# Mutating a minibinder against an HTH merR-type domain-containing protein

The target is an HTH merR-type domain-containing protein from Bacteria candidate phyla.

Target sequence: MKLYYSISEVGSILGVEPHTIRYWEKEFKIRPKKRGRRRVYQQNNIDALLLVKELLYDQKYTISGAKRRFKEIKKTGETVIKNTLVFIRDEIAEVVDILEG

Starting binder: SPLTPPQRAALAAFERNVDALLALRREAAAFLARYRSEGGPSPEETRRFAERTRRRHDEIMDALEEIPANSPGLLMQLAKILVRKFRASQ

Computed backbone of the complex, before any changes:
């Protein structure tokens, strides 16, 4: 499994030109890391760009609509995961606290 | 759209750790029930269980935090899986 990708490699994966990737990064606030002067993409950046492609190309959202939907999906997913995991975490911690006494 | 191999790997890791966390939750609940009953676990057994449970709990939570999940699409899939498994575990 490759850890870092160049913009050319990401373009090949997505089937789009590098300038399109840069435009989407700006519009959707996708921030790849930098190694020196070059952008390096990790899997989470590629996954975000794949969702952008799906919204624009497959689901035919406008840029404006896709930006709103992208934020909504991310916020909803993060909130559900956080709240559910925190609930389970707190239940287990409470048991341990009772047992330790 | 089908998941990429790295997305599938992240999803699998998430599922494994959620399953482990929910199993730990069930184990802790079962132990607490014994602890509160007559003829329950010894103080030494209780101390060992609590220490092991705290250690495993921390390891699982650390592993969950390390899974790359900044992608909105992947985050939504992880959230759906978590909720489904949590509900099934009740």
């Amino acid at each position: 499994m490759k850890l870092y990708y160049s913009i050319s490699e990401v373009g090949s994966i997505l089937g789009v030109e590098p300038h399109t990737i840069r435009y989407w990064e700006k519009e959707f606030k996708i921030r790849p890391k930098k190694r020196g002067r070059r952008r390096v993409y990790q899997q989470n950046n590629i996954d975000a760009l794949l969702l952008v492609k799906e919204l624009l190309y497959d689901q035919k959202y406008t840029i404006s609509g896709a930006k709103r939907r992208f934020k909504e999906i991310k916020k909803t997913g993060e909130t559900v995961i956080k709240n559910t995991l925190v609930f389970i975490r707190d239940e287990i911690a409470e048991v341990v606290d009772i047992l330790e006494g | 759209s089908p998941l990429t191999p790295p997305q599938r790997a992240a999803l699998a890791a998430f599922e494994r750790n959620v399953d482990a966390l929910l199993a730990l939750r069930r184990e802790a609940a079962a132990f607490l029930a014994r602890y509160r009953s007559e003829g329950g676990p010894s103080p030494e057994e209780t101390r060992r269980f609590a220490e092991r449970t705290r250690r495993r709990h921390d390891e699982i939570m650390d592993a969950l935090e390390e899974i790359p999940a900044n992608s909105p699409g992947l985050l939504m899939q992880l959230a759906k899986i978590l909720v489904r498994k949590f509900r099934a575990s009740q």

All structures here are computed, so every effect on binding is a prediction rather than a measurement.

Round 1. G73R replaces a helix 3 glycine that only grazes target L51 and I73. Predicted binding is essentially unchanged, and the starting design remains the baseline. The arginine packs against target L51, but binder P6 and P72 lose contact with target Q43 and I73, respectively, which may cancel the gain.

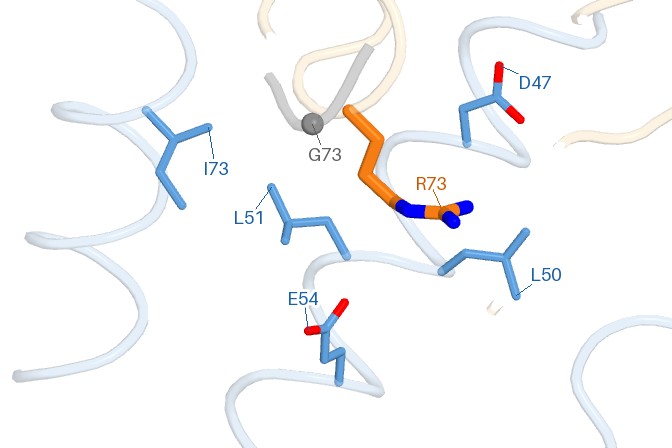
G73R near target D47, L50, L51, E54 and I73, with the old side chain gray, the new one orange and target residues blue. In every panel, a dashed line is a polar contact in that particular model; only those that persist from model to model count as bonds in the text.

Round 2. H57L changes a helix 2 histidine lying against target R89 and I92, while I81M changes a helix 3 residue with no stable target contact. Predicted binding is improved, and both mutations enter the baseline. L57 keeps the histidine's partners and adds target A93, whereas M81 stays out of contact. Packing grows around target I81, L85 and I88, although binder P6 and Q7 lose contacts. Leucine plausibly suits this largely nonpolar surface, but neither mutation is tested alone.

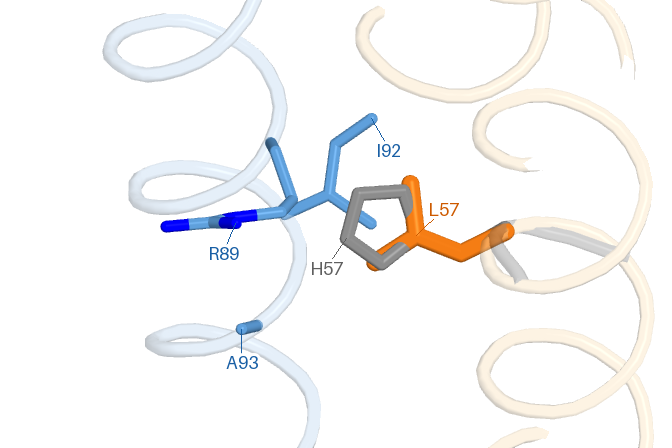
H57L beside target R89, I92 and A93, with the old binder overlaid on the new pose.

Round 3. L3F, in the N-terminal loop, and L74F, in helix 3, enlarge two leucines that make no regular contact with the target. With predicted binding about the same, neither is kept. F3 merely brushes target D47 and F74 finds no partner, so the rings appear to add little interface.

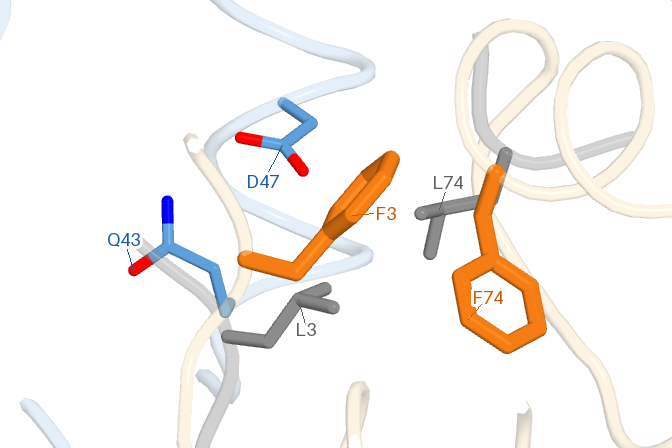
L3F and L74F, shown with target Q43 and D47.

Round 4. S37R puts a positive charge at a loop position away from the target. Predicted binding is unchanged, and the serine stays. The arginine also makes no lasting contact, probably because the target is out of reach.

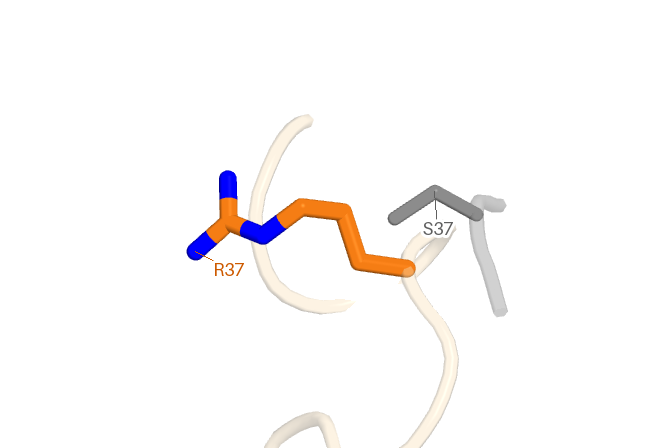
S37R, with no target residue near enough to draw.

Round 5. E38A removes the negative charge from the next loop residue, also clear of the target. This leaves predicted binding unchanged and the baseline as it was. Alanine gains no contacts, again suggesting that this loop contributes little to recognition.

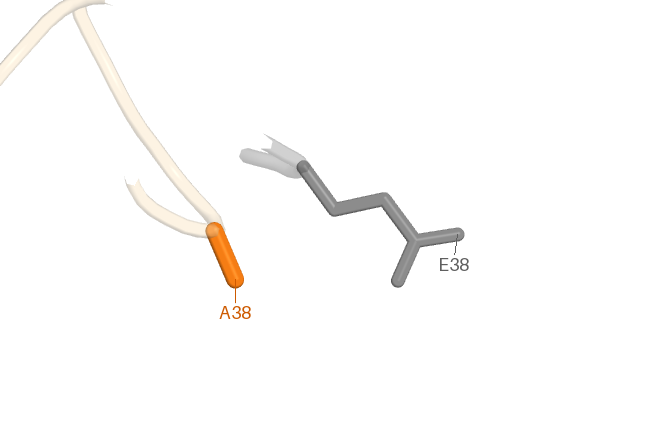
E38A, with no target residue in range.

Round 6. E51R in helix 2 and G73R in helix 3 alter residues without stable target contacts in the baseline, and S71F replaces a loop serine resting on target N44. Together they improve predicted binding, and all three are carried forward. R51 has no target partner, but F71 lies against target Q43 and D47. R73 makes a backbone hydrogen bond with target D47, packs along L50 and L51, and forms a salt bridge with E54. Binder S1 and Q7 also gain hydrogen bonds to target D58 and D47, respectively. Arginine seems well matched here, offering a hydrocarbon stem to the leucines and a charged tip to the glutamate. Since G73R alone was neutral in round 1, it may need support from other changes, perhaps F71.

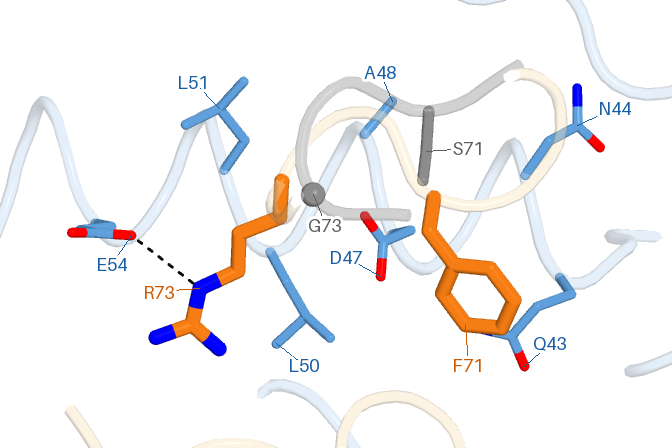
G73R and S71F among target Q43, N44, D47, L50, L51 and E54.

Round 7. Q7E changes a helix 1 glutamine that packs against target D47 and hydrogen bonds to it. Predicted binding is improved, and E7 joins the baseline. The glutamate retains the packing but loses the hydrogen bond and brings two negative charges close together. That would ordinarily be unfavorable, so the contacts do not explain the gain.

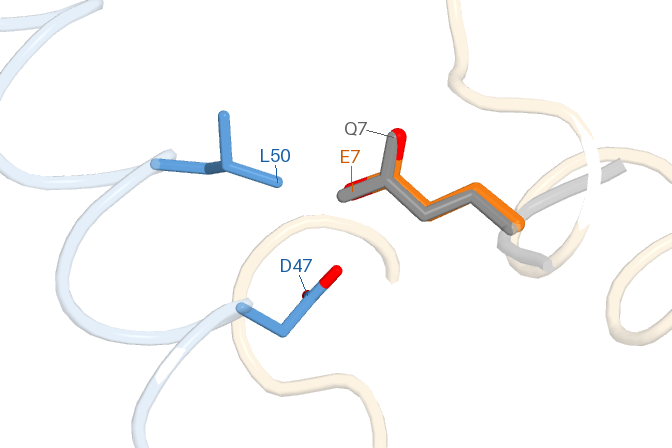
Q7E next to target D47 and L50.

Round 8. E7W exchanges that glutamate, which sits against target D47, for a bulky aromatic residue. Predicted binding is greatly reduced, so E7 is retained. The tryptophan hardly reaches D47. Binder R73 switches its salt bridge from target E54 to D47, and binder S1 loses its hydrogen bond to target D58. Position 7 may therefore matter through its influence on neighboring interactions.

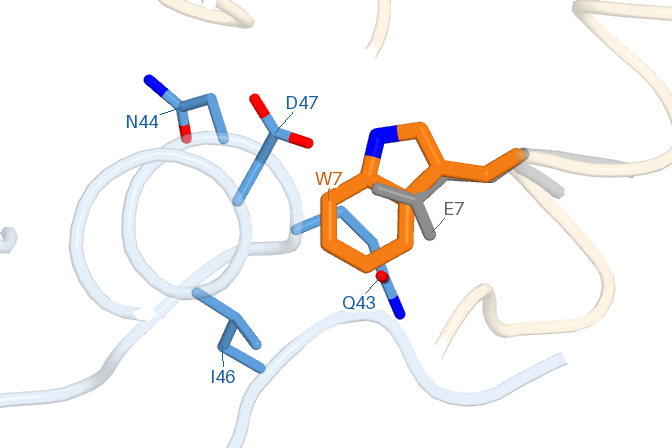
E7W near target Q43, N44, I46 and D47, with the old binder overlaid on the new pose.

Round 9. R54Y replaces a helix 2 arginine that touches target V96 and forms salt bridges with D97 and E100. R73E reverses the charge facing target D47, L50, L51 and E54. The pair sharply reduces predicted binding and is discarded. Y54 contacts target M1, L3 and V96 but forms no salt bridges, while E73 has no stable contact. Lost charge pairing at both acidic patches is a likely cause, though the two effects cannot be separated.

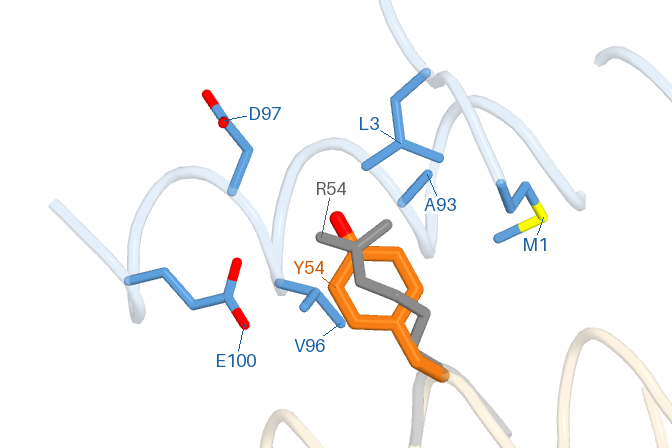
R54Y with target M1, L3, V96, D97 and E100, the old binder superimposed on the new pose.

Round 10. E7L and F31M in helix 1 and A50K in helix 2 change residues touching target D47, L99 and E100, respectively. Predicted binding is much reduced, and the baseline stands. L7 only skims target Q43, M31 still meets L99, and K50 contacts V96 and L99, hydrogen bonding to the latter's backbone. Despite new contacts at the target's C terminus, binder R54 loses its salt bridge to target E100, and binder S1 its bond to target D58. Removing E7 may contribute, as in round 8, as may placing a lysine near R54.

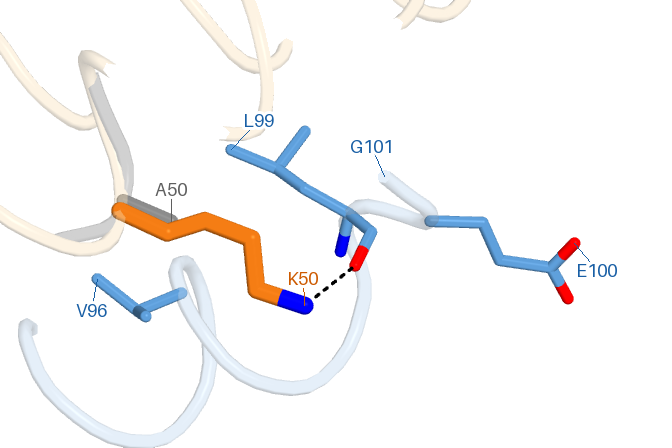
A50K near target V96, L99, E100 and G101, with the old binder overlaid on the new pose.

Round 11. F86M replaces a helix 3 ring that lies against target T84, F87 and I88. Predicted binding is effectively unchanged, and the baseline keeps F86. Methionine holds on to target T84 and I88 but not F87, suggesting that the contact between the rings is dispensable.

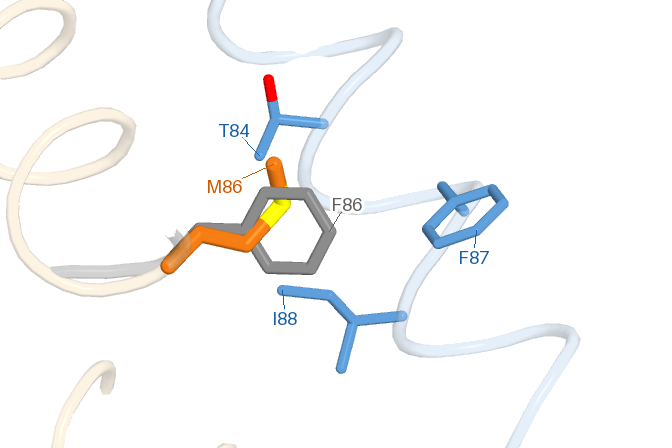
F86M beside target T84, F87 and I88.

Round 12. L22W enlarges a helix 1 leucine that grazes target I88. R54K shortens the side chain engaging target V96, D97 and E100, and L75Y replaces a helix 3 leucine against target K74, G77 and E78. A large reduction in predicted binding follows, and none is kept. W22 now packs against target I88 and Y75 adds target I81, but K54 makes neither salt bridge. Lysine may lack the necessary reach, although the two larger rings could also be responsible.

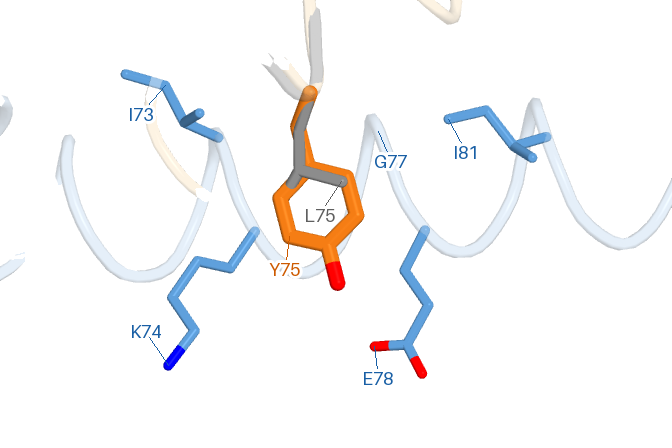
L75Y among target I73, K74, G77, E78 and I81.

Round 13. Y35F removes a hydroxyl from a helix 1 residue touching target L99, and L57Y enlarges the leucine against target R89 and I92. Predicted binding is about unchanged, so neither is adopted. F35 keeps its contact, while Y57 meets target R89, I92 and A93. Both sites seem to tolerate these changes because their packing survives.

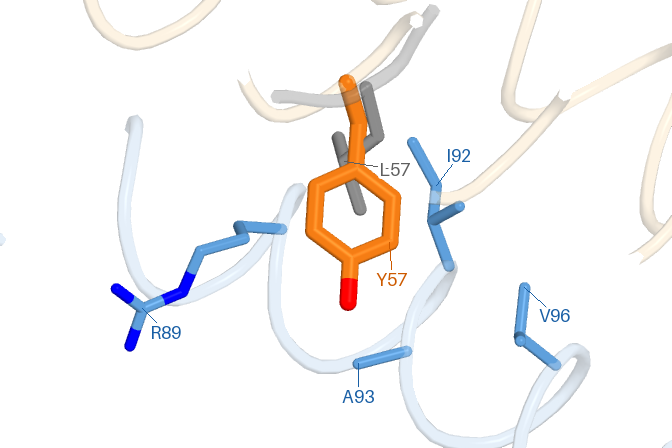
L57Y facing target R89, I92, A93 and V96.

Round 14. F14W alters a helix 1 residue in marginal contact with target I81. In helix 3, R73T replaces the arginine spanning target D47, L50, L51 and E54, and L82M changes a leucine against target I81, T84 and L85. Predicted binding is strongly reduced, and all three are dropped. W14 packs against target I81 and M82 keeps the leucine's partners, but T73 retains only a glancing contact with target D47. Binder S1 and E7 also disengage. Losing R73 is the likeliest cause, consistent with round 9, though it is not isolated.

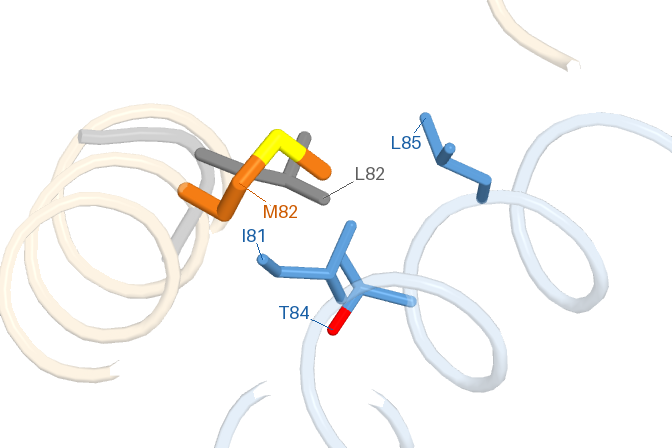
L82M against target I81, T84 and L85, the old binder superimposed on the new pose.

Round 15. L21D and A28V change helix 1 residues resting on target I88 and V95, respectively. They greatly reduce predicted binding and are not retained. V28 touches both target I92 and V95, whereas D21 scarcely meets L85, I88 and I92. A short, charged side chain is probably costly beside this hydrophobic surface, though crowding by valine cannot be excluded.

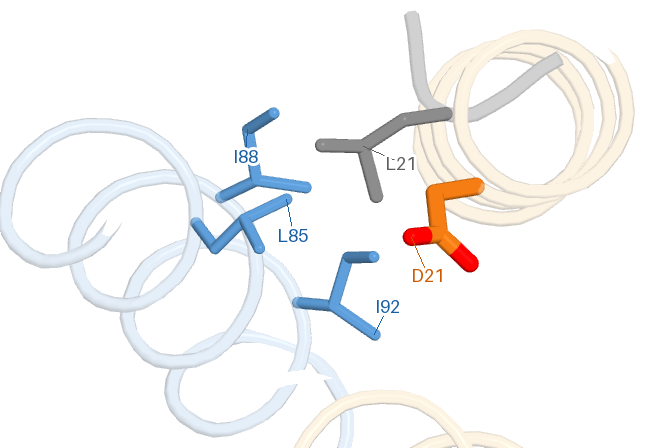
L21D opposite target L85, I88 and I92.

Round 16. R54F replaces the arginine contacting target V96, D97 and E100, and F71W enlarges the loop residue against target Q43 and D47. Predicted binding is reduced by a wide margin, leaving the baseline in place. F54 keeps only target V96. W71 adds target N44, while binder S1 loses its bond to target D58. The missing salt bridges offer an explanation shared with rounds 9 and 12, but the tryptophan may contribute.

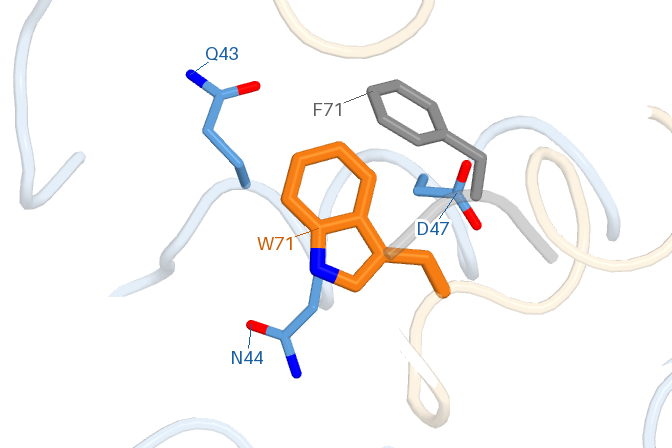
F71W beside target Q43, N44 and D47.

The best design is the baseline established in round 7, carrying Q7E, E51R, H57L, S71F, G73R and I81M. Its predicted binding is greatly improved over the start, and its interface is modeled with confidence.

Final binder: SPLTPPERAALAAFERNVDALLALRREAAAFLARYRSEGGPSPEETRRFARRTRRRLDEIMDALEEIPANFPRLLMQLAKMLVRKFRASQ

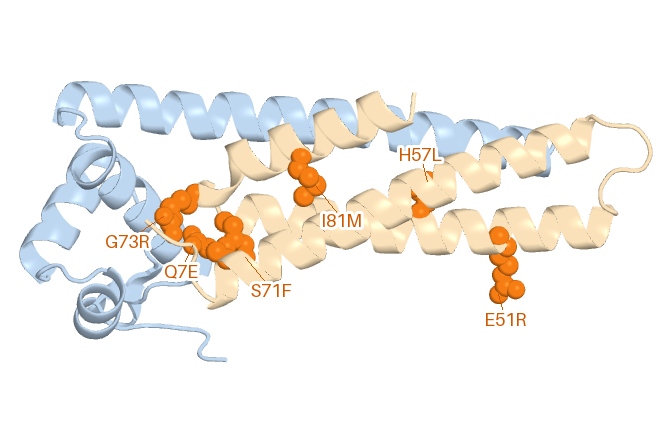
The final complex, with the target pale blue, the binder pale orange and side chains that differ from the start as orange spheres.

The predictions favor a binder that covers the target's hydrophobic stripe from I81 to L99 with largely nonpolar side chains. Binder L21, L24, A28, F31, L32 and Y35 supply these from helix 1, F49, L57, M61 and L64 from helix 2, and A79, L82 and F86 from helix 3. Phenylalanine at 35, tyrosine at 57 and methionine at 86 are tolerated.

On either side of that stripe, the models favor arginine: binder R54 for target D97 and E100, and binder R73 for target E54 and the adjoining leucines. Every design replacing either fares much worse, even with lysine at 54, although each also carries other mutations. Near target D47, the preferred combination includes binder F71 and E7, the latter despite its charge.

The predictions argue against removing those arginines, putting a large nonpolar residue at binder position 7, or introducing a charge at 21. Mutations at binder positions 3, 37, 38 and 74 bring no evident benefit, and added packing does not rescue designs that lose the flanking salt bridges.